# Side-chain swaps in a minibinder against a lipocalin-like protein

The starting design is a helical minibinder of 66 residues, modelled with its first and third helices against a lipocalin-like domain-containing protein from Pseudomonadota.

Target sequence: MSAAANCHLIGRWRIVAADLWDRDYLDLVEPATITIGANGHGEIGFGAMQASLDLGYSPSMVFFRWAGCDEMDEVSGDGHAELLDDGVIEITFAYDSGDEAILKAKPETSSTAC

Starting binder: QSKEESNRRGKIIFRKILKLLREGKLTIEIFFELRDEVIQTVKDKKKLENAIFLFPKIYKRAKEQQ

On helix 1, binder Phe14, Leu18 and Leu21 cover target Leu28, Glu71 and Met72, while helix 3 lies along target Val29, Cys69 and Met72. Binder lysines and arginines pair with the surrounding acidic residues. Every structure here, and every gain, loss or tie, is estimated by computation rather than measured. Each design is built on and compared with the best so far, which I call the template.

## Leu18Arg

Leu18Arg, on helix 1, is computed to be unfavorable. Leucine rests against target Leu28 and Glu71, whereas the arginine design cannot be placed reliably. A charge probably suits this spot poorly, but there are no new contacts to confirm that.

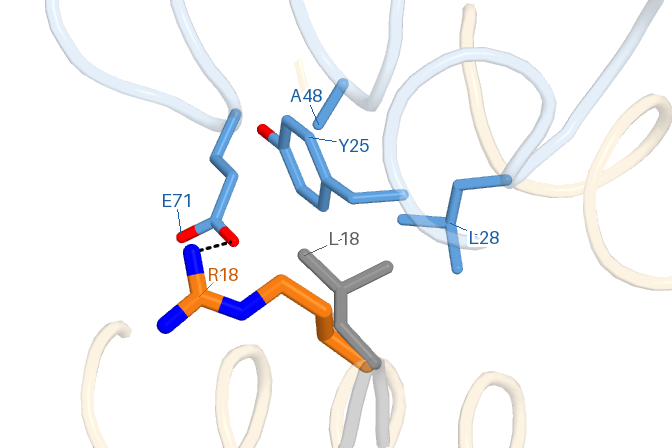
Leu18Arg near target Leu28, Ala48 and Glu71, with the old side chain gray, the new one orange and target residues blue. In every panel, a dashed line is a polar contact in that particular model; the description keeps to bonds found in a majority of the models.

## Lys47Thr + Leu54Phe

With Lys47Thr + Leu54Phe, both on helix 3, predicted affinity is much higher, and this becomes the template. Leu54 only grazes the target, while phenylalanine meets target Ala48, Met49, Cys69 and Glu71. Binder Leu18 also reaches target Ala48. Thr47 stays against target Met72 but gives up the salt bridge to Asp73. The ring plausibly fills an underused space, though the swaps are not separated.

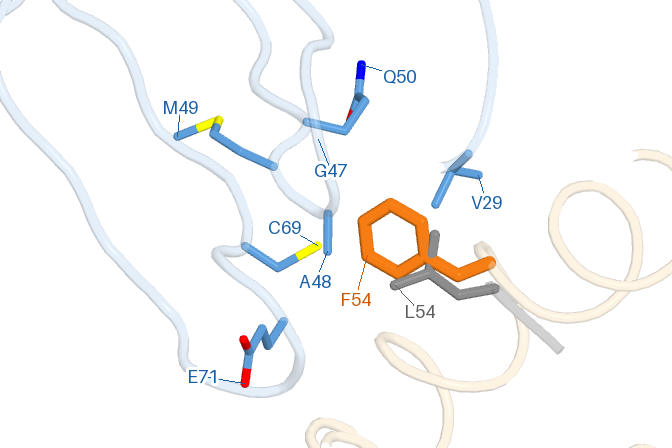
Leu54Phe among target Ala48, Met49, Cys69 and Glu71.

## Phe54Met

Phe54Met scores below the template. Methionine keeps target Ala48 but trades Met49, Cys69 and Glu71 for Val29 and Gln50, and binder Leu18, Val42 and Asn50 lose some packing. A flexible chain seems a poor substitute for a broad, rigid ring.

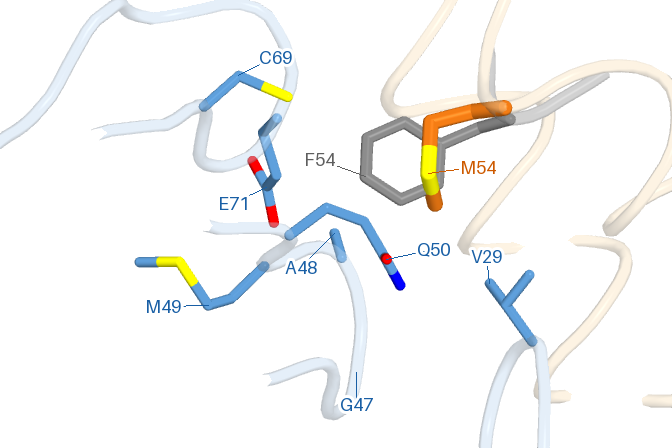
Phe54Met among target Val29, Ala48, Gln50 and Cys69.

## Arg22Tyr

The Arg22Tyr design is predicted to bind more tightly and is carried forward. On helix 1, a salt bridge to target Asp22 gives way to a hydrogen bond, with the ring lying against target Asp22, Asp24 and Tyr25. That packing may outweigh the lost charge pair. Elsewhere, binder Arg61 gains packing while Arg15 and Ile58 lose some.

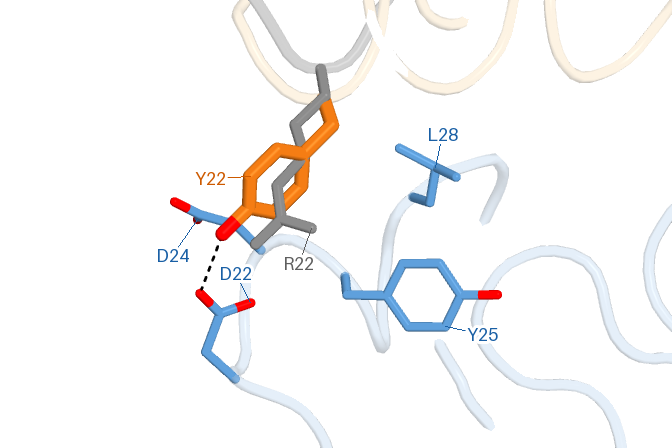
Arg22Tyr beside target Asp22, Asp24, Tyr25 and Leu28.

## Phe54Trp

Phe54Trp is computed to be favorable and joins the template. The larger ring spans target Val29, Ala48, Met49, Gln50 and Cys69, and hydrogen bonds to the backbone of Glu71. Both the wider surface and the indole NH, a donor that phenylalanine lacks, probably help.

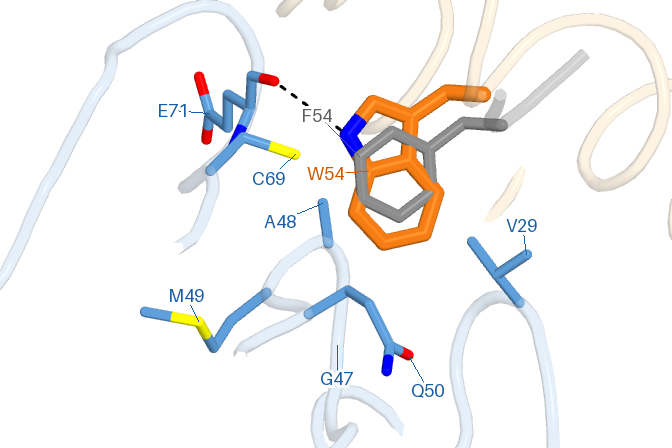
Phe54Trp among target Val29, Ala48, Met49, Gln50, Cys69 and Glu71.

## Lys11Phe + Tyr22Phe

Predicted affinity is lower with Lys11Phe + Tyr22Phe. Both helix 1 rings touch the target, but position 11 loses its salt bridge to target Asp73, and position 22 its hydrogen bond to target Asp22. Either swap could be responsible.

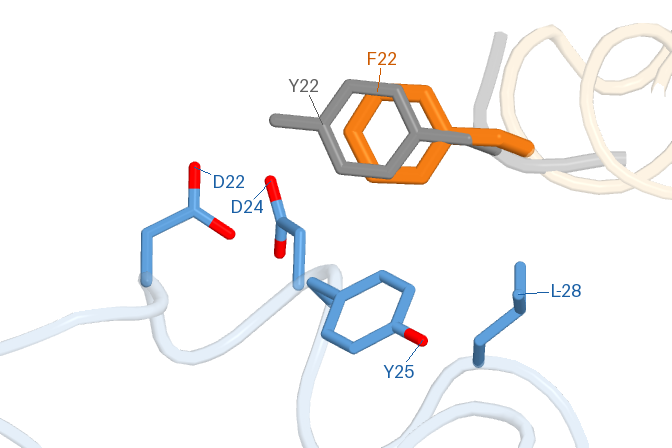
Tyr22Phe beside target Asp22, Asp24, Tyr25 and Leu28.

## Val42Thr + Thr47Lys

Val42Thr + Thr47Lys scores above the template and replaces it. In the binder loop, Thr42 settles against target Met72, which valine only brushes. The restored Lys47 regains its salt bridge to target Asp73, and binder Trp54 adds packing with target Glu71. Neither swap can claim the gain alone.

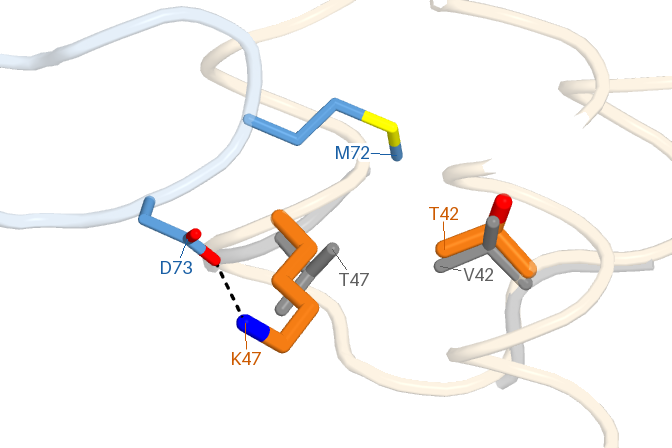
Val42Thr + Thr47Lys beside target Met72 and Asp73.

## Lys47Ser

Lys47Ser leaves predicted affinity about the same, so lysine stays. Serine keeps the contact with target Met72 without pairing with Asp73, which suggests that this salt bridge adds little.

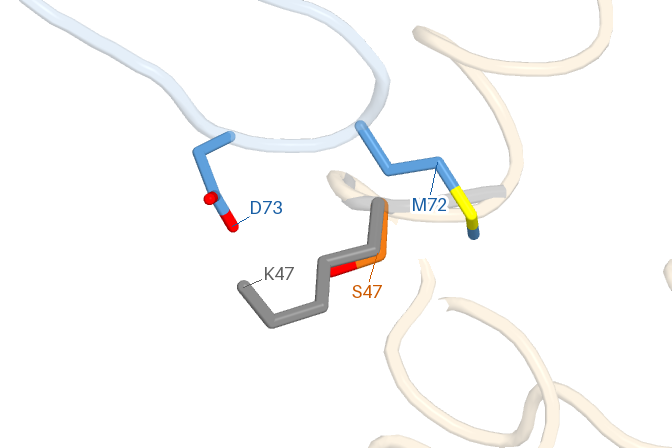
Lys47Ser beside target Met72 and Asp73.

## Phe53Leu + Trp54Leu

The Phe53Leu + Trp54Leu design is predicted to bind more weakly. Leu53 lets go of target Gln50 and Cys69. Leu54 merely skims the surface that tryptophan covers, and the hydrogen bond to the target Glu71 backbone disappears. The leucines appear too small, although their separate costs are unknown.

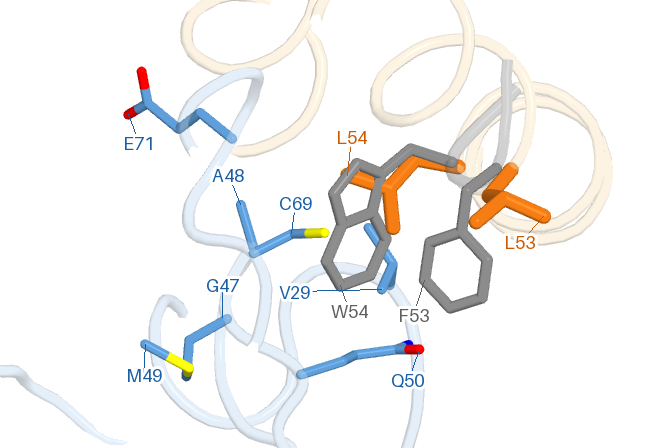
Phe53Leu + Trp54Leu near target Ala48, Gln50, Cys69 and Glu71.

## Lys47Leu

Lys47Leu ties with the template and is not kept. Contact with target Met72 survives, while the bridge to Asp73 goes, as does the packing of binder Trp54 against target Glu71. As with serine, the charge looks dispensable.

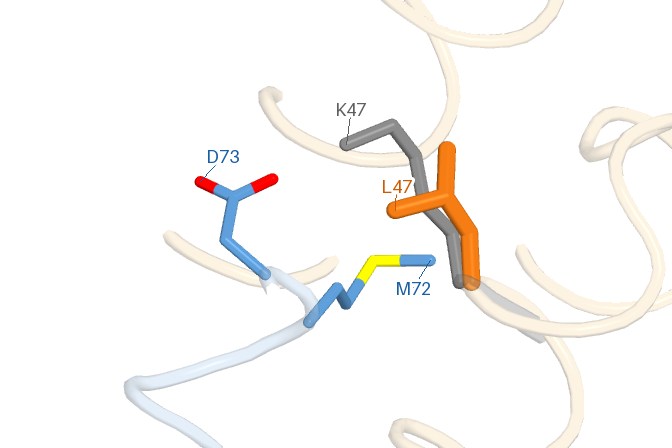
Lys47Leu beside target Met72 and Asp73.

## Asn50His

On helix 3, Asn50His is computed to be neutral, and asparagine stays. Histidine replaces hydrogen bonds to target Glu74 and the Met72 backbone with broader packing across Cys69, Met72, Asp73 and Glu74. The two effects may cancel.

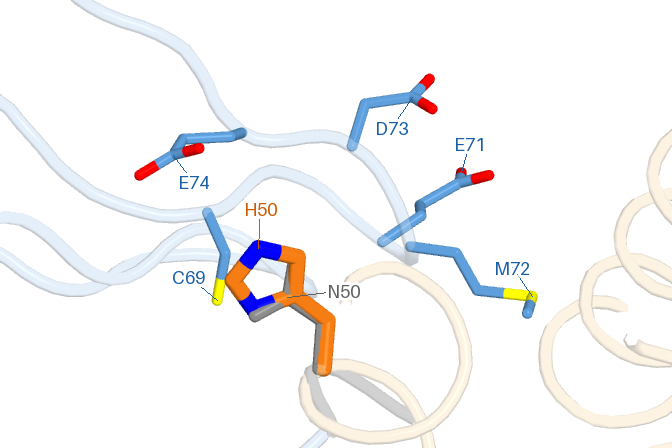
Asn50His among target Cys69, Met72, Asp73 and Glu74.

## Tyr22Phe + Ala51Met

Tyr22Phe + Ala51Met scores far below the template. Phe22 cannot hydrogen bond to target Asp22. On helix 3, Met51 touches target Met72 as alanine does, but binder Thr42 loses that residue and Lys11 loses its bridge to target Asp73. Crowding around target Met72 is a reasonable guess, though neither swap is tested alone.

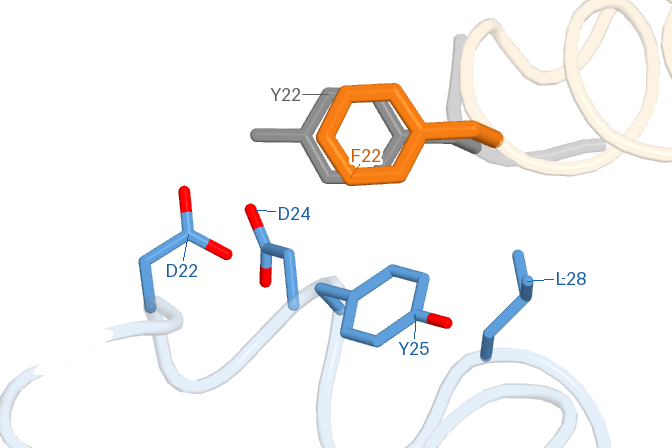
Tyr22Phe near target Asp22, Asp24, Tyr25 and Leu28.

## Tyr22Leu + Phe53Trp

Predicted affinity hardly moves with Tyr22Leu + Phe53Trp, and the template stands. Leu22 retains only target Asp24 and Leu28, and Trp53 only target Gln50. These thinner contacts do not explain the tie, but a design can evidently hold level without the hydrogen bond to target Asp22.

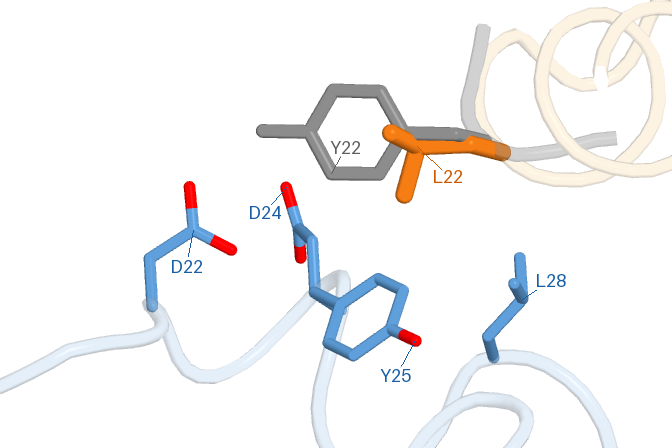
Tyr22Leu beside target Asp22, Asp24, Tyr25 and Leu28.

## Arg61Glu

Arg61Glu, late in helix 3, scores level with the template and is not adopted. Both side chains lean on target Val29, so charge seems unimportant here. Binder Tyr22 and Phe53 shed some packing at no apparent cost.

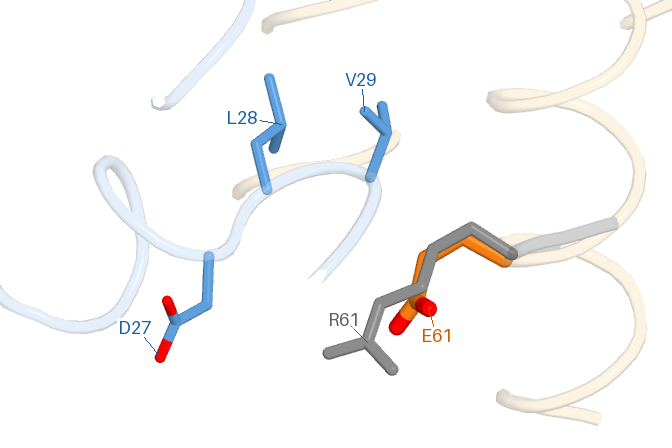
Arg61Glu near target Asp27, Leu28 and Val29.

## Arg61Val

Arg61Val is computed to make little difference, so arginine remains. Even this short side chain reaches target Val29, suggesting that length matters as little as charge.

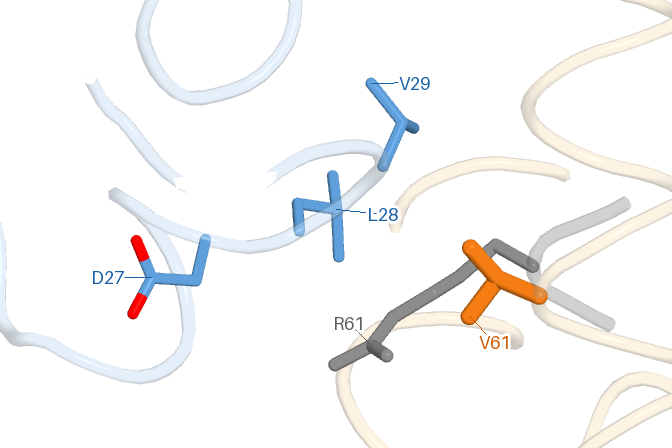
Arg61Val near target Asp27, Leu28 and Val29.

## Leu18His

With Leu18His, the design is predicted to bind much more weakly. Histidine touches target Leu28, Ala48 and Glu71 just as leucine does, and only the contact of binder Phe53 with target Cys69 is lost, which hardly explains the drop. Taken with arginine, the result suggests that this site disfavors polar side chains.

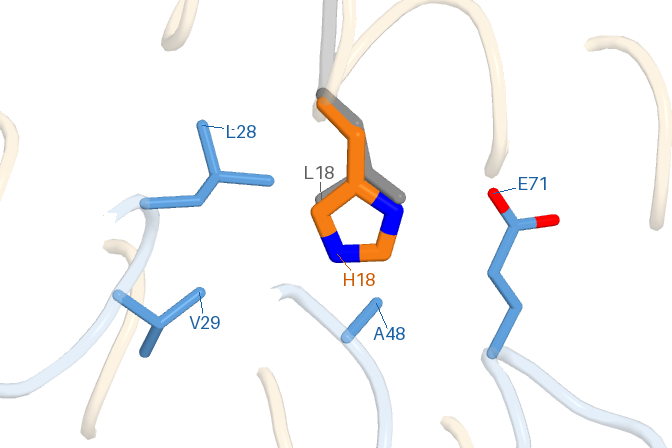
Leu18His among target Leu28, Val29, Ala48 and Glu71.

## Lys11Val

Lys11Val has no clear effect on predicted affinity and is left out. Valine holds on to target Met72 but cannot pair with Asp73, so this salt bridge also seems expendable on its own.

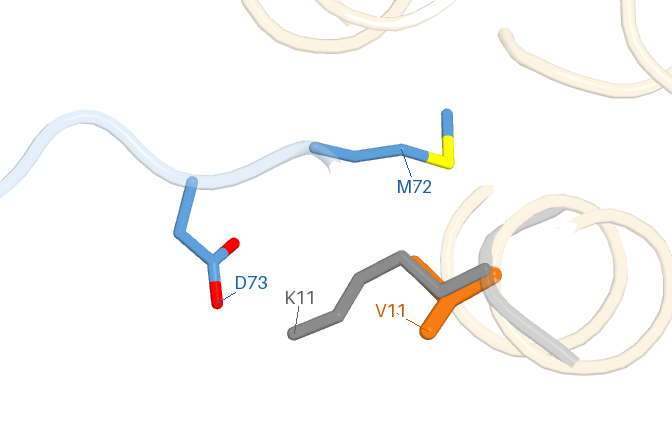
Lys11Val beside target Met72 and Asp73.

## Lys46Arg + Leu48Tyr

Lys46Arg + Leu48Tyr, on helix 3, is computed to be neutral, leaving the template unchanged. Arg46 preserves both the charge and the contact with target Glu74. Binder position 48 goes from marginal contact with target Met72 to none that persists, so probably little is at stake.

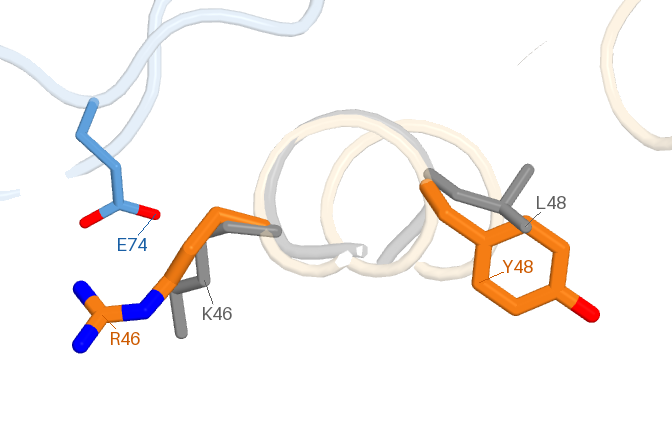
Lys46Arg + Leu48Tyr with target Glu74.

## Tyr22Ile + Phe53Ile

Tyr22Ile + Phe53Ile scores below the template. Ile22 keeps only target Leu28, and Ile53 scarcely reaches target Gln50 and Cys69. Binder Leu18 and Asn50 also lose interactions, although Lys57 gains a hydrogen bond to target Gln50. Removing both rings probably sacrifices too much surface.

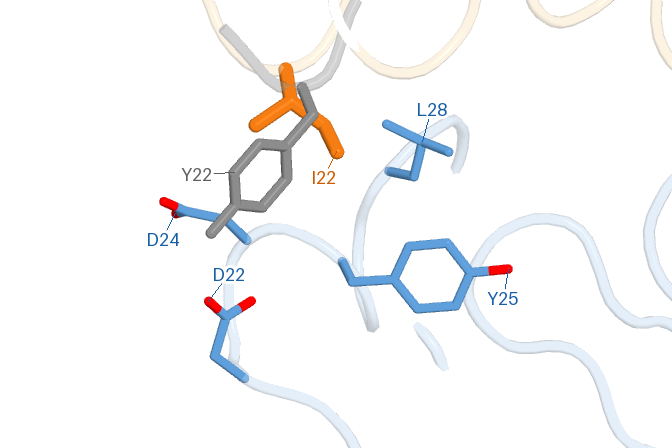
Tyr22Ile beside target Asp22, Asp24, Tyr25 and Leu28.

## The final design: Arg22Tyr + Val42Thr + Leu54Trp

The best design overall is the template left by Val42Thr + Thr47Lys, with position 47 back at its original lysine. Its predicted affinity is far higher than that of the start, and its interface is modelled with confidence.

Final binder: QSKEESNRRGKIIFRKILKLLYEGKLTIEIFFELRDEVIQTTKDKKKLENAIFWFPKIYKRAKEQQ

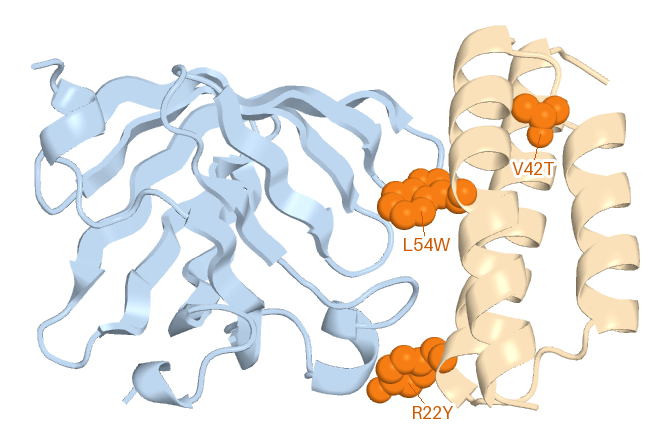
The final complex, with the target pale blue, the binder pale orange and the changed side chains Tyr22, Thr42 and Trp54 as orange spheres.

The predictions favor a large aromatic at binder position 54, ideally tryptophan, which covers the target surface around Ala48 and Cys69 and hydrogen bonds to the Glu71 backbone. They also favor nonpolar leucine at 18, facing target Leu28 and Ala48. Tyrosine is preferred to arginine at 22, and a ring at 53 looks useful, although the evidence for 53 comes only from paired swaps and Leu22 with Trp53 does about as well.

Around target Met72, the favored binder combines Thr42 and Lys47 with a small Ala51. Binder positions 11, 47 and 61 each tolerate losing their positive charge, so fit appears to matter more than any one charge pair, even on this acidic surface. The predictions argue against arginine or histidine at 18 and against aliphatic replacements for the ring at 54. Less certainly, they also disfavor phenylalanine at 22 and added bulk at 51.